# Nanobody substitutions against a GFA family protein

The target was a GFA family protein from Halieaceae: MDGIGGFATGHCACGDISYRMLSPPMIVHCCHCSWCQRETGSAFAVNALIERDRLEIDSSPVETTRRPSASGQGQTVHSCPRCRTVLWSHYNYAGIGAKIAFVRAGTLDDPGLAPPDVHIFTSTKQSWLPLPGNSLAYPE

The starting nanobody, numbered sequentially: EVQLVESGGGVVQPGGSLRLSCVASRIISSMIGMAWYRQTPGNQRDWLATITIRDVKYYADSVKGRFTVSRDNAKNTVYLQMNSLRPEDTALYYCRDEFLDYWGQGTLVTVSS

The predicted pose of the binder on its target:
């Protein structure tokens, strides 16, 4: 965070795509929706939300795909064309959808910098996964 | 879930001002992006302005310089200050949680002489 480098850096699995977050995220979501579970093949997805103009991409063209979302608004997902790592996404709602980037926190060089602030869509959270006792959680 | 209730609509002369309010429920919610939209009969809702949880503000070109969005976190309230109002601003104004896609019921603004 010191100097002009900002808050954190990240990269895809193969290293072809890297990025820099110029500030801390506005909030970190742990999303338990069924779509995130299917898309990741895991129990949840962790996204660090940041204004797109605070996210610098330092590399080759990313691949974009459009996907449905639990909210019904749809989303655009940015991934590495070689290793297929999802790096960030944005929702396709009207207004400012593309102006807010959802950075996949697991692609940070230090994912421990982005612990979840809130758990969302917990109505479909896997029951075998307990949350810490004071977790901020929303069913949707 | 978040319940959103708009207020502050009314009748105003061209060139006048109004301030709309949107009160969110006390349910714990992030309110990461709160927005104002408006709708005229037979048309889709038009986005006007959004304010993020970090207090970053975005405006549609049609209202930039005339409308200001703001928030008061202590009151769970988002505001839309509308200045230099024109007859074409006549519409039903909605508050929306952009991430969760919750809408308020709307408040009517009529600009006429």
């Amino acid at each position: 965070m010191d100097g002009i480098g900002g808050f954190a850096t990240g990269h895809c699995a193969c290293g072809d795509i890297s990025y820099r977050m110029l500030s801390p995220p506005m909030i970190v979501h742990c999303c338990h929706c069924s779509w995130c579970q299917r898309e990741t093949g895991s129990a949840f997805a962790v996204n660090a939300l940041i204004e797109r103009d605070r996210l610098e991409i330092d590399s080759s063209p990313v691949e974009t795909t459009r996907r449905p979302s639990a909210s019904g608004q749809g989303q655009t997902v940015h991934s590495c064309p070689r290793c297929r790592t999802v790096l960030w996404s944005h929702y396709n709602y009207a207004g400012i959808g593309a102006k807010i980037a959802f950075v996949r926190a697991g692609t940070l060089d230090d994912p421990g910098l982005a612990p979840p602030d809130v758990h969302i869509f917990t109505s479909t959270k896997q029951s075998w996964l307990p949350l810490p006792g004071n977790s901020l959680a929303y069913p949707e | 879930e978040v319940q959103l209730v708009e207020s502050g609509g009314g009748v105003v002369q061209p060139g006048g001002s109004l301030r709309l309010s949107c009160v969110a429920s006390r349910i714990i919610s992030s309110m990461i992006g709160m927005a104002w939209y408006r709708q005229t009969p037979g048309n889709q809702r038009d986005w006007l302005a959004t304010i993020t949880i970090r207090d970053v503000k975005y405006y549609a070109d049609s209202v930039k310089g005339r409308f200001t969005v703001s928030r008061d976190n202590a009151k769970n309230t988002v505001y839309l200050q509308m200045n230099s109002l024109r007859p074409e601003d006549t519409a039903l104004y909605y508050c929306r949680d952009e991430f969760l896609d919750y809408w308020g019921q709307g408040t009517l603004v009529t600009v006429s002489s």

All structures and binding effects here were predicted computationally, and none is an experimental result.

## CDR2 and the neighboring loops

The first candidate, Thr52Ile + Arg54Tyr, badly underperformed the starting design in silico. In CDR2, the binder's Arg54 had formed a salt bridge with target Glu51 and a hydrogen bond to the backbone of target Pro24. In a shifted pose, Tyr54 and Ile52 only packed against target Ile27 and Met26, respectively. Losing those polar links may have been costly.

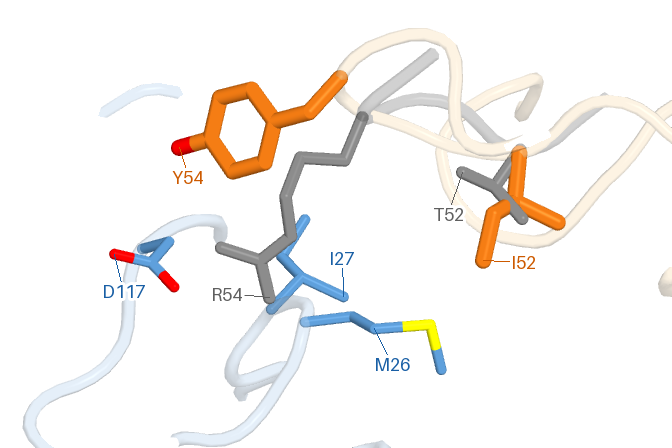
Arg54Tyr and Thr52Ile near target Met26 and Ile27, with old side chains gray, new ones orange and target residues blue. Each close-up shows one of several predicted models, with close polar atoms joined by dashes; the text goes by what most predictions agree on, which may be fewer bonds.

Ser29Lys + Ile32Pro + Arg54Lys + Tyr58His was also far inferior by the score. All four original residues had touched the target, including Ile32 at target Ile27 and Leu49. The model could not place this candidate reliably, so the cause remained unclear.

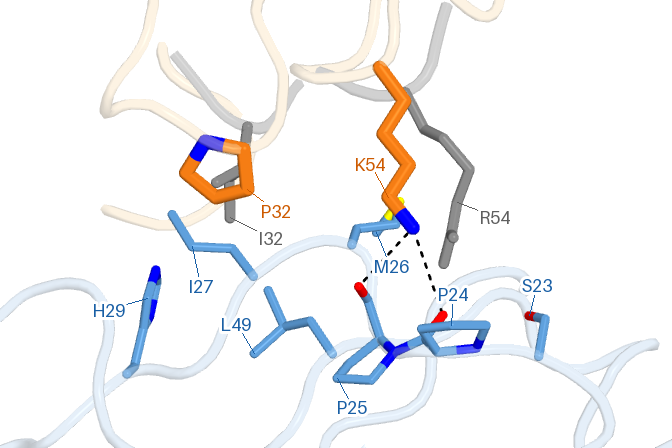
Arg54Lys and Ile32Pro near target Pro24, Met26, Ile27 and Leu49.

Ile32Leu + Phe99Tyr underperformed the starting design in silico. In CDR3, Tyr99 gained a hydrogen bond to target His29 and packing against target Leu49, but lost target Tyr91. In CDR1, Leu32 kept target Ile27 but no longer reached Leu49. This exchange of contacts did not clearly explain the decline.

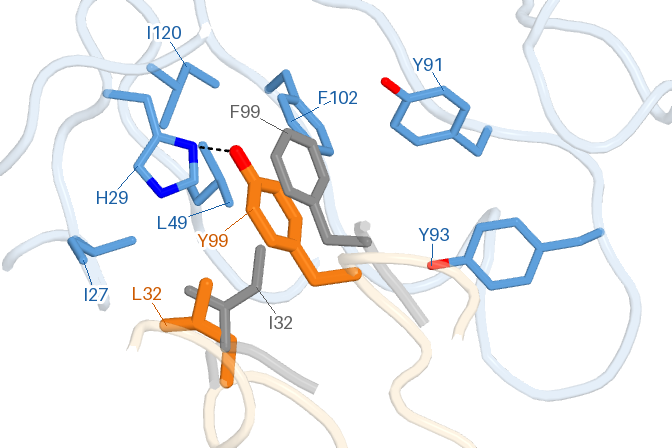
Phe99Tyr and Ile32Leu near target Ile27, His29 and Leu49.

## Around target Tyr93 and Ile96

By the score, Ser29Thr + Thr50Tyr + Glu98Asn + Leu100Val was greatly inferior. The pose moved, and Ser29's backbone hydrogen bond to target Tyr138 disappeared. Glu98 had rested against target Tyr93 and Ile96, which Asn98 only grazed. Tyr50 added contact with target Ile100, while Val100 made no lasting contact.

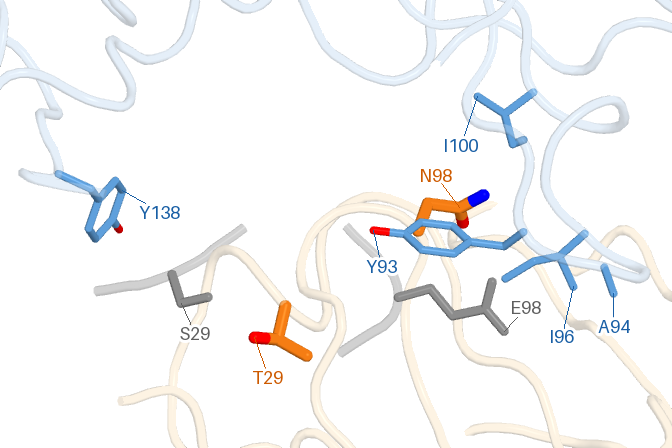
Glu98Asn and Ser29Thr with target Tyr93, Ile96 and Tyr138.

Ser30Tyr + Glu98Arg underperformed by a wide margin in silico, and no dependable pose emerged. The substitutions enlarged a CDR1 residue that had only brushed the target and reversed a charge beside target Tyr93 and Ile96. Either could have disturbed the fit.

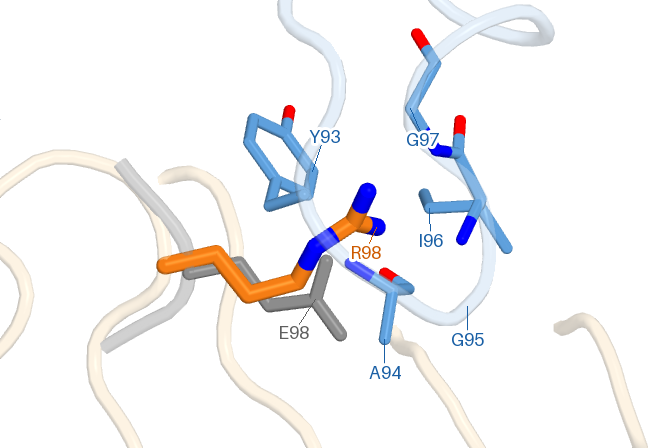
Glu98Arg, overlaid on the earlier pose, near target Tyr93 and Ile96.

Thr50Trp + Asp101Asn proved far inferior by the score. Trp50 extended threonine's contact with target Ile96 to Ile100, but Asn101 lost aspartate's hydrogen bond to target Gln73. Both candidates with an aromatic residue at binder position 50 had now fared poorly, suggesting limited room there, although neither changed that position alone.

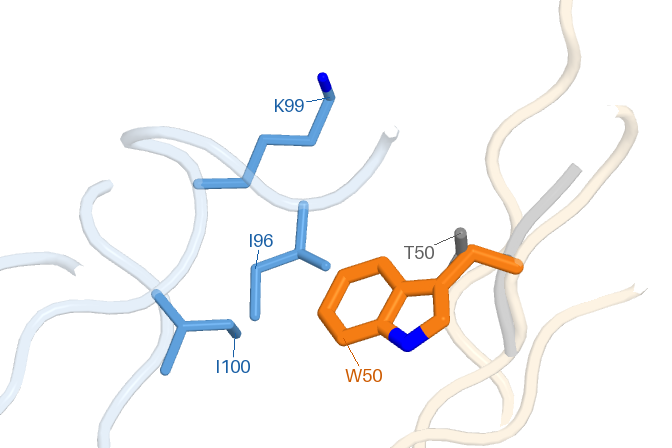
Thr50Trp beside target Ile96, Lys99 and Ile100.

## Around target Glu51 and Asp117

Ser29Tyr + Arg54His outperformed the starting design in silico and became the best design so far. Tyr29 traded serine's bond to target Tyr138 for packing against target Ile27, Asp117 and Leu136, plus a hydrogen bond to the Asp117 backbone.

His54 kept the link to target Pro24 and hydrogen-bonded to target Glu51 and Arg54. The binder's arginine had sat close to that target arginine, so histidine plausibly relieved charge repulsion. As the pose shifted, binder Thr52 also bonded to Glu51. Either substitution could have driven the gain.

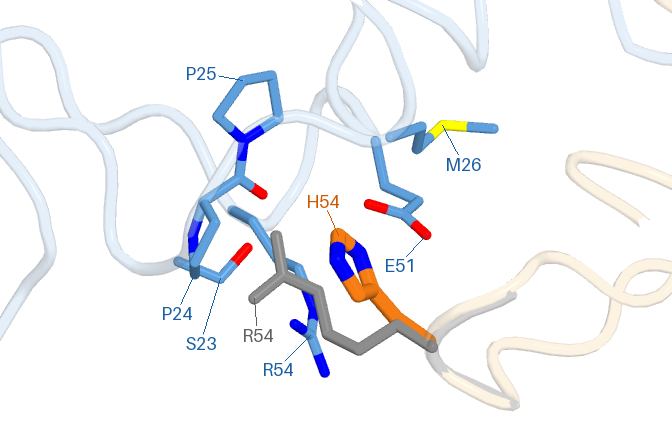
Arg54His among target Pro24, Met26, Glu51 and Arg54.

Val56Gln + Tyr58Phe heavily underperformed the new best design in silico. Gln56 kept valine's contact with target Glu51 and added hydrogen bonds to target Asp53 and Arg54. Phe58 retained tyrosine's packing on target Ile96 and Lys99 and also reached Glu51. These contacts did not account for the result.

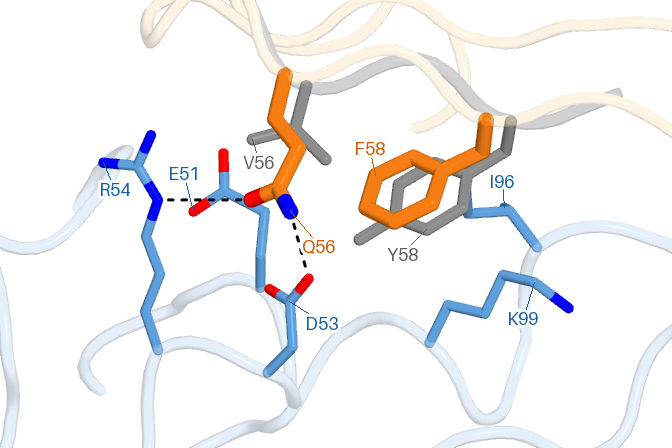
Tyr58Phe and Val56Gln near target Glu51, Asp53, Arg54 and Lys99.

Tyr29Lys + Thr52Asp + Phe99Lys + Tyr102Phe was much inferior by the score and had no trustworthy pose. Lysines replaced two rings that had covered hydrophobic target residues, and Asp52 put a negative charge where threonine had bonded to target Glu51. Both kinds of mismatch were plausible causes.

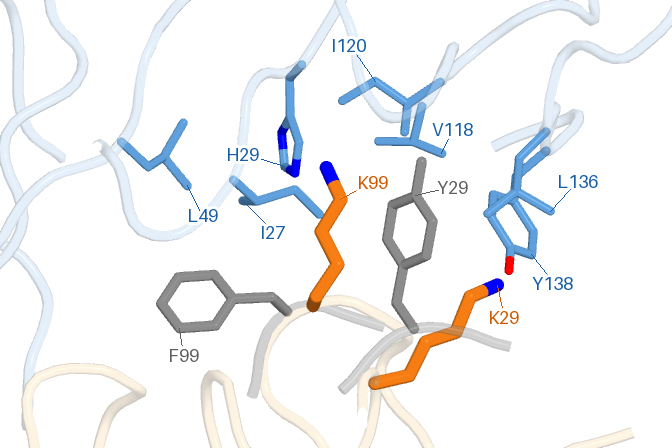
Phe99Lys and Tyr29Lys, overlaid on the earlier pose, near target Ile27, Leu49 and Leu136.

In silico, Tyr29Asn + His54Glu + Glu98Val + Leu100Tyr underperformed severely. The binder adopted a different pose, with Val98 hydrogen-bonding through its backbone to target Tyr93, and Tyr100 reaching target Phe121 and Glu140. Asn29 lost nearly all of tyrosine's contacts, and Glu54 exchanged histidine's hydrogen bonds for a salt bridge with target Arg54. The gains apparently failed to compensate.

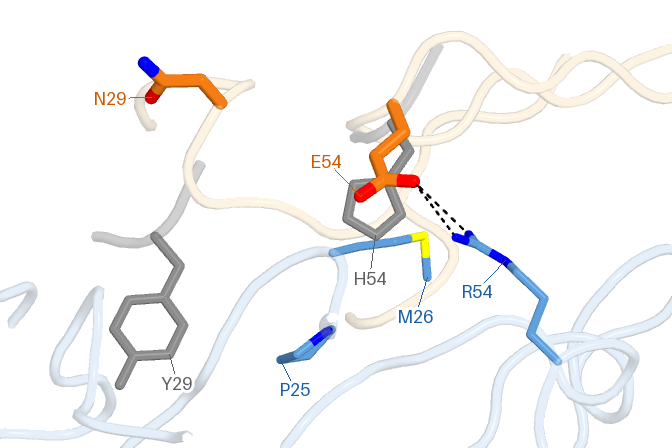
His54Glu and Tyr29Asn, with target Pro25, Met26 and Arg54.

Ile28Phe + His54Glu was likewise far inferior by the score. Phe28 lost isoleucine's contact with target Leu136, Glu54 touched only target Met26, and binder Thr52 lost its bond to target Glu51 as the pose shifted. A carboxylate may have been a poor neighbor for Glu51.

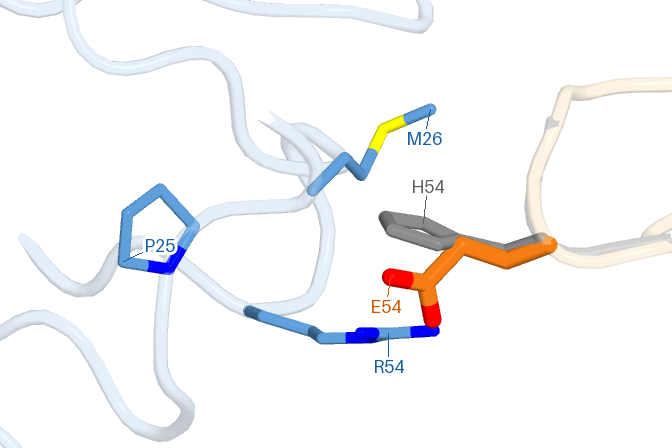
His54Glu near target Pro25, Met26 and Arg54.

## The surface around target Met26 and Ile27

Ile32Pro + Gly33Leu was superior by the score and replaced the best design so far. In CDR1, Pro32 preserved isoleucine's contacts with target Met26 and Ile27. Gly33 had made no stable contact, whereas Leu33 packed against target Met26, Ile96 and Ile100, probably filling a hydrophobic gap. Binder Phe99 moved toward target Ile27, His29 and Val118. Proline had also appeared in a poor candidate, so its own contribution was uncertain.

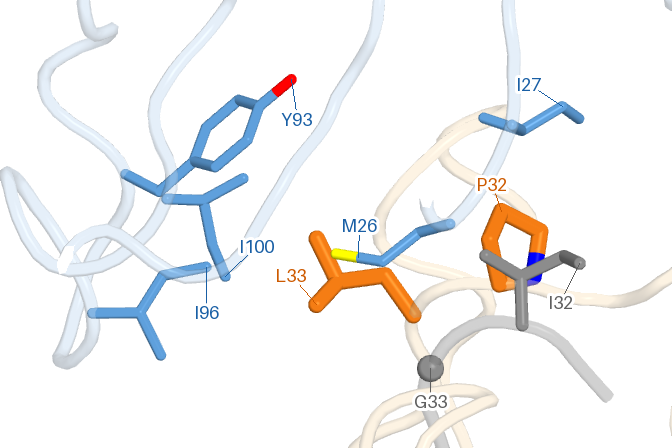
Ile32Pro and Gly33Leu against target Met26, Ile27, Ile96 and Ile100.

Pro32Lys + Phe99Val sharply underperformed that design in silico. Lys32 lost target Met26. Phe99 had spanned target Ile27, His29, Leu49, Val118 and Ile120, but Val99 reached only Ile27. Valine was probably too small to cover this largely hydrophobic patch.

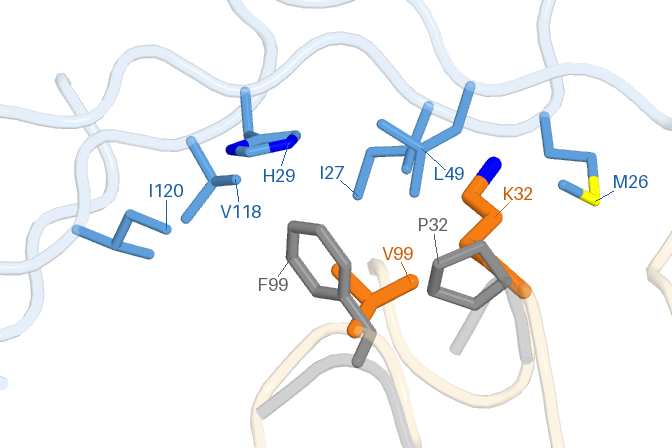
Phe99Val and Pro32Lys near target Met26, Ile27, His29 and Leu49.

Ser30Arg + Leu33Ile + Glu98Asp + Phe99Tyr outperformed the best design so far in silico and was carried forward. Arg30 turned a marginal position into a salt bridge with target Asp117. Ile33 and Asp98 each swapped target Ile96 for Tyr93, and the backbone of binder Ile27 bonded to target Tyr138. Tyr99 hydrogen-bonded to target His29 but gave up Val118 and Ile120. It had formed the same bond in an inferior candidate, so that bond alone did not ensure improvement.

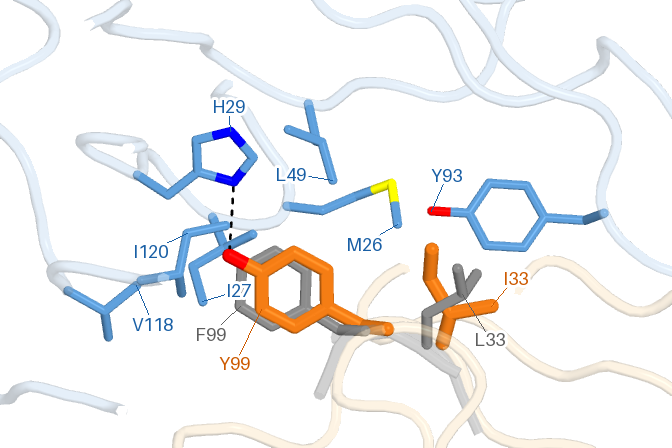
Phe99Tyr and Leu33Ile near target Met26, His29, Leu49 and Tyr93.

Ile27Met + Asp98Asn was inferior to that design by the score. Asn98 still packed against target Tyr93, but Met27 lost the backbone bond to target Tyr138, and binder Tyr29 lost packing against target Ile27, Asp117 and Val118. A loosened CDR1 was one possible explanation, and the missing charge at position 98 another.

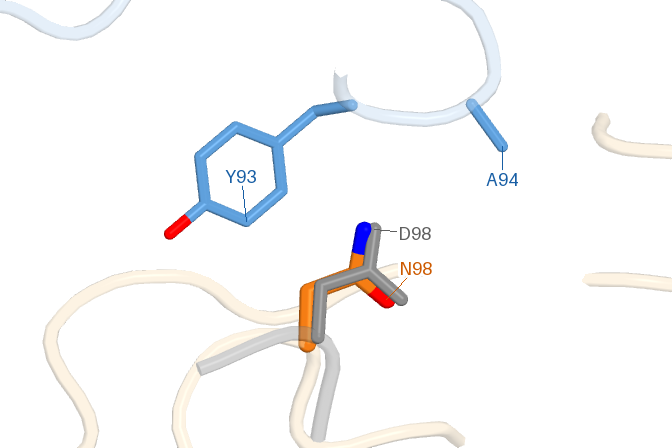
Asp98Asn beside target Tyr93 and Ala94.

## What the target wants from a binder

The best design overall carried Ser29Tyr + Ser30Arg + Ile32Pro + Gly33Ile + Arg54His + Glu98Asp + Phe99Tyr. It was far superior to the start by the score, with a confidently predicted interface.

Its sequence: EVQLVESGGGVVQPGGSLRLSCVASRIIYRMPIMAWYRQTPGNQRDWLATITIHDVKYYADSVKGRFTVSRDNAKNTVYLQMNSLRPEDTALYYCRDDYLDYWGQGTLVTVSS

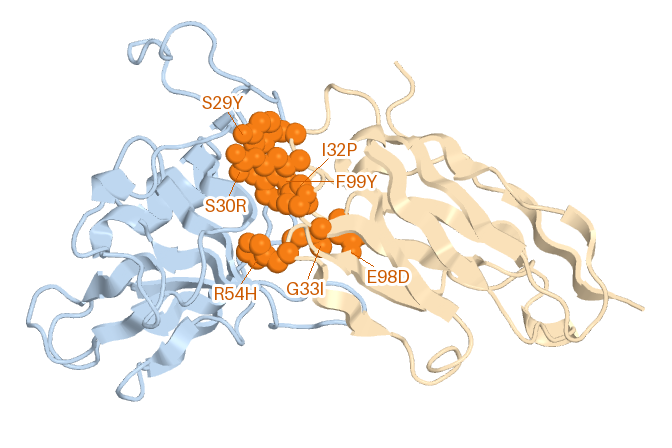
The final complex, with the target pale blue, the binder pale orange and substituted side chains as orange spheres.

The predictions favored nonpolar residues at binder positions 32 and 33 over target Met26, Ile27 and Ile100, and an aromatic ring at 99 against target His29 and Leu49. They also favored tyrosine at 29 and arginine at 30 beside target Asp117, and hydrogen-bonding Thr52 and His54 facing target Glu51. Around target Tyr93 and Ile96, the best designs kept binder Trp47, Thr50, Tyr58 and an acidic residue at 98.

The predictions argued against lysine at binder positions 29, 32 or 99, valine at 99, acids at 52 or 54, and bulky rings at 50. Because every candidate combined substitutions, these preferences remained inferences, and additional contacts did not by themselves mean stronger predicted binding.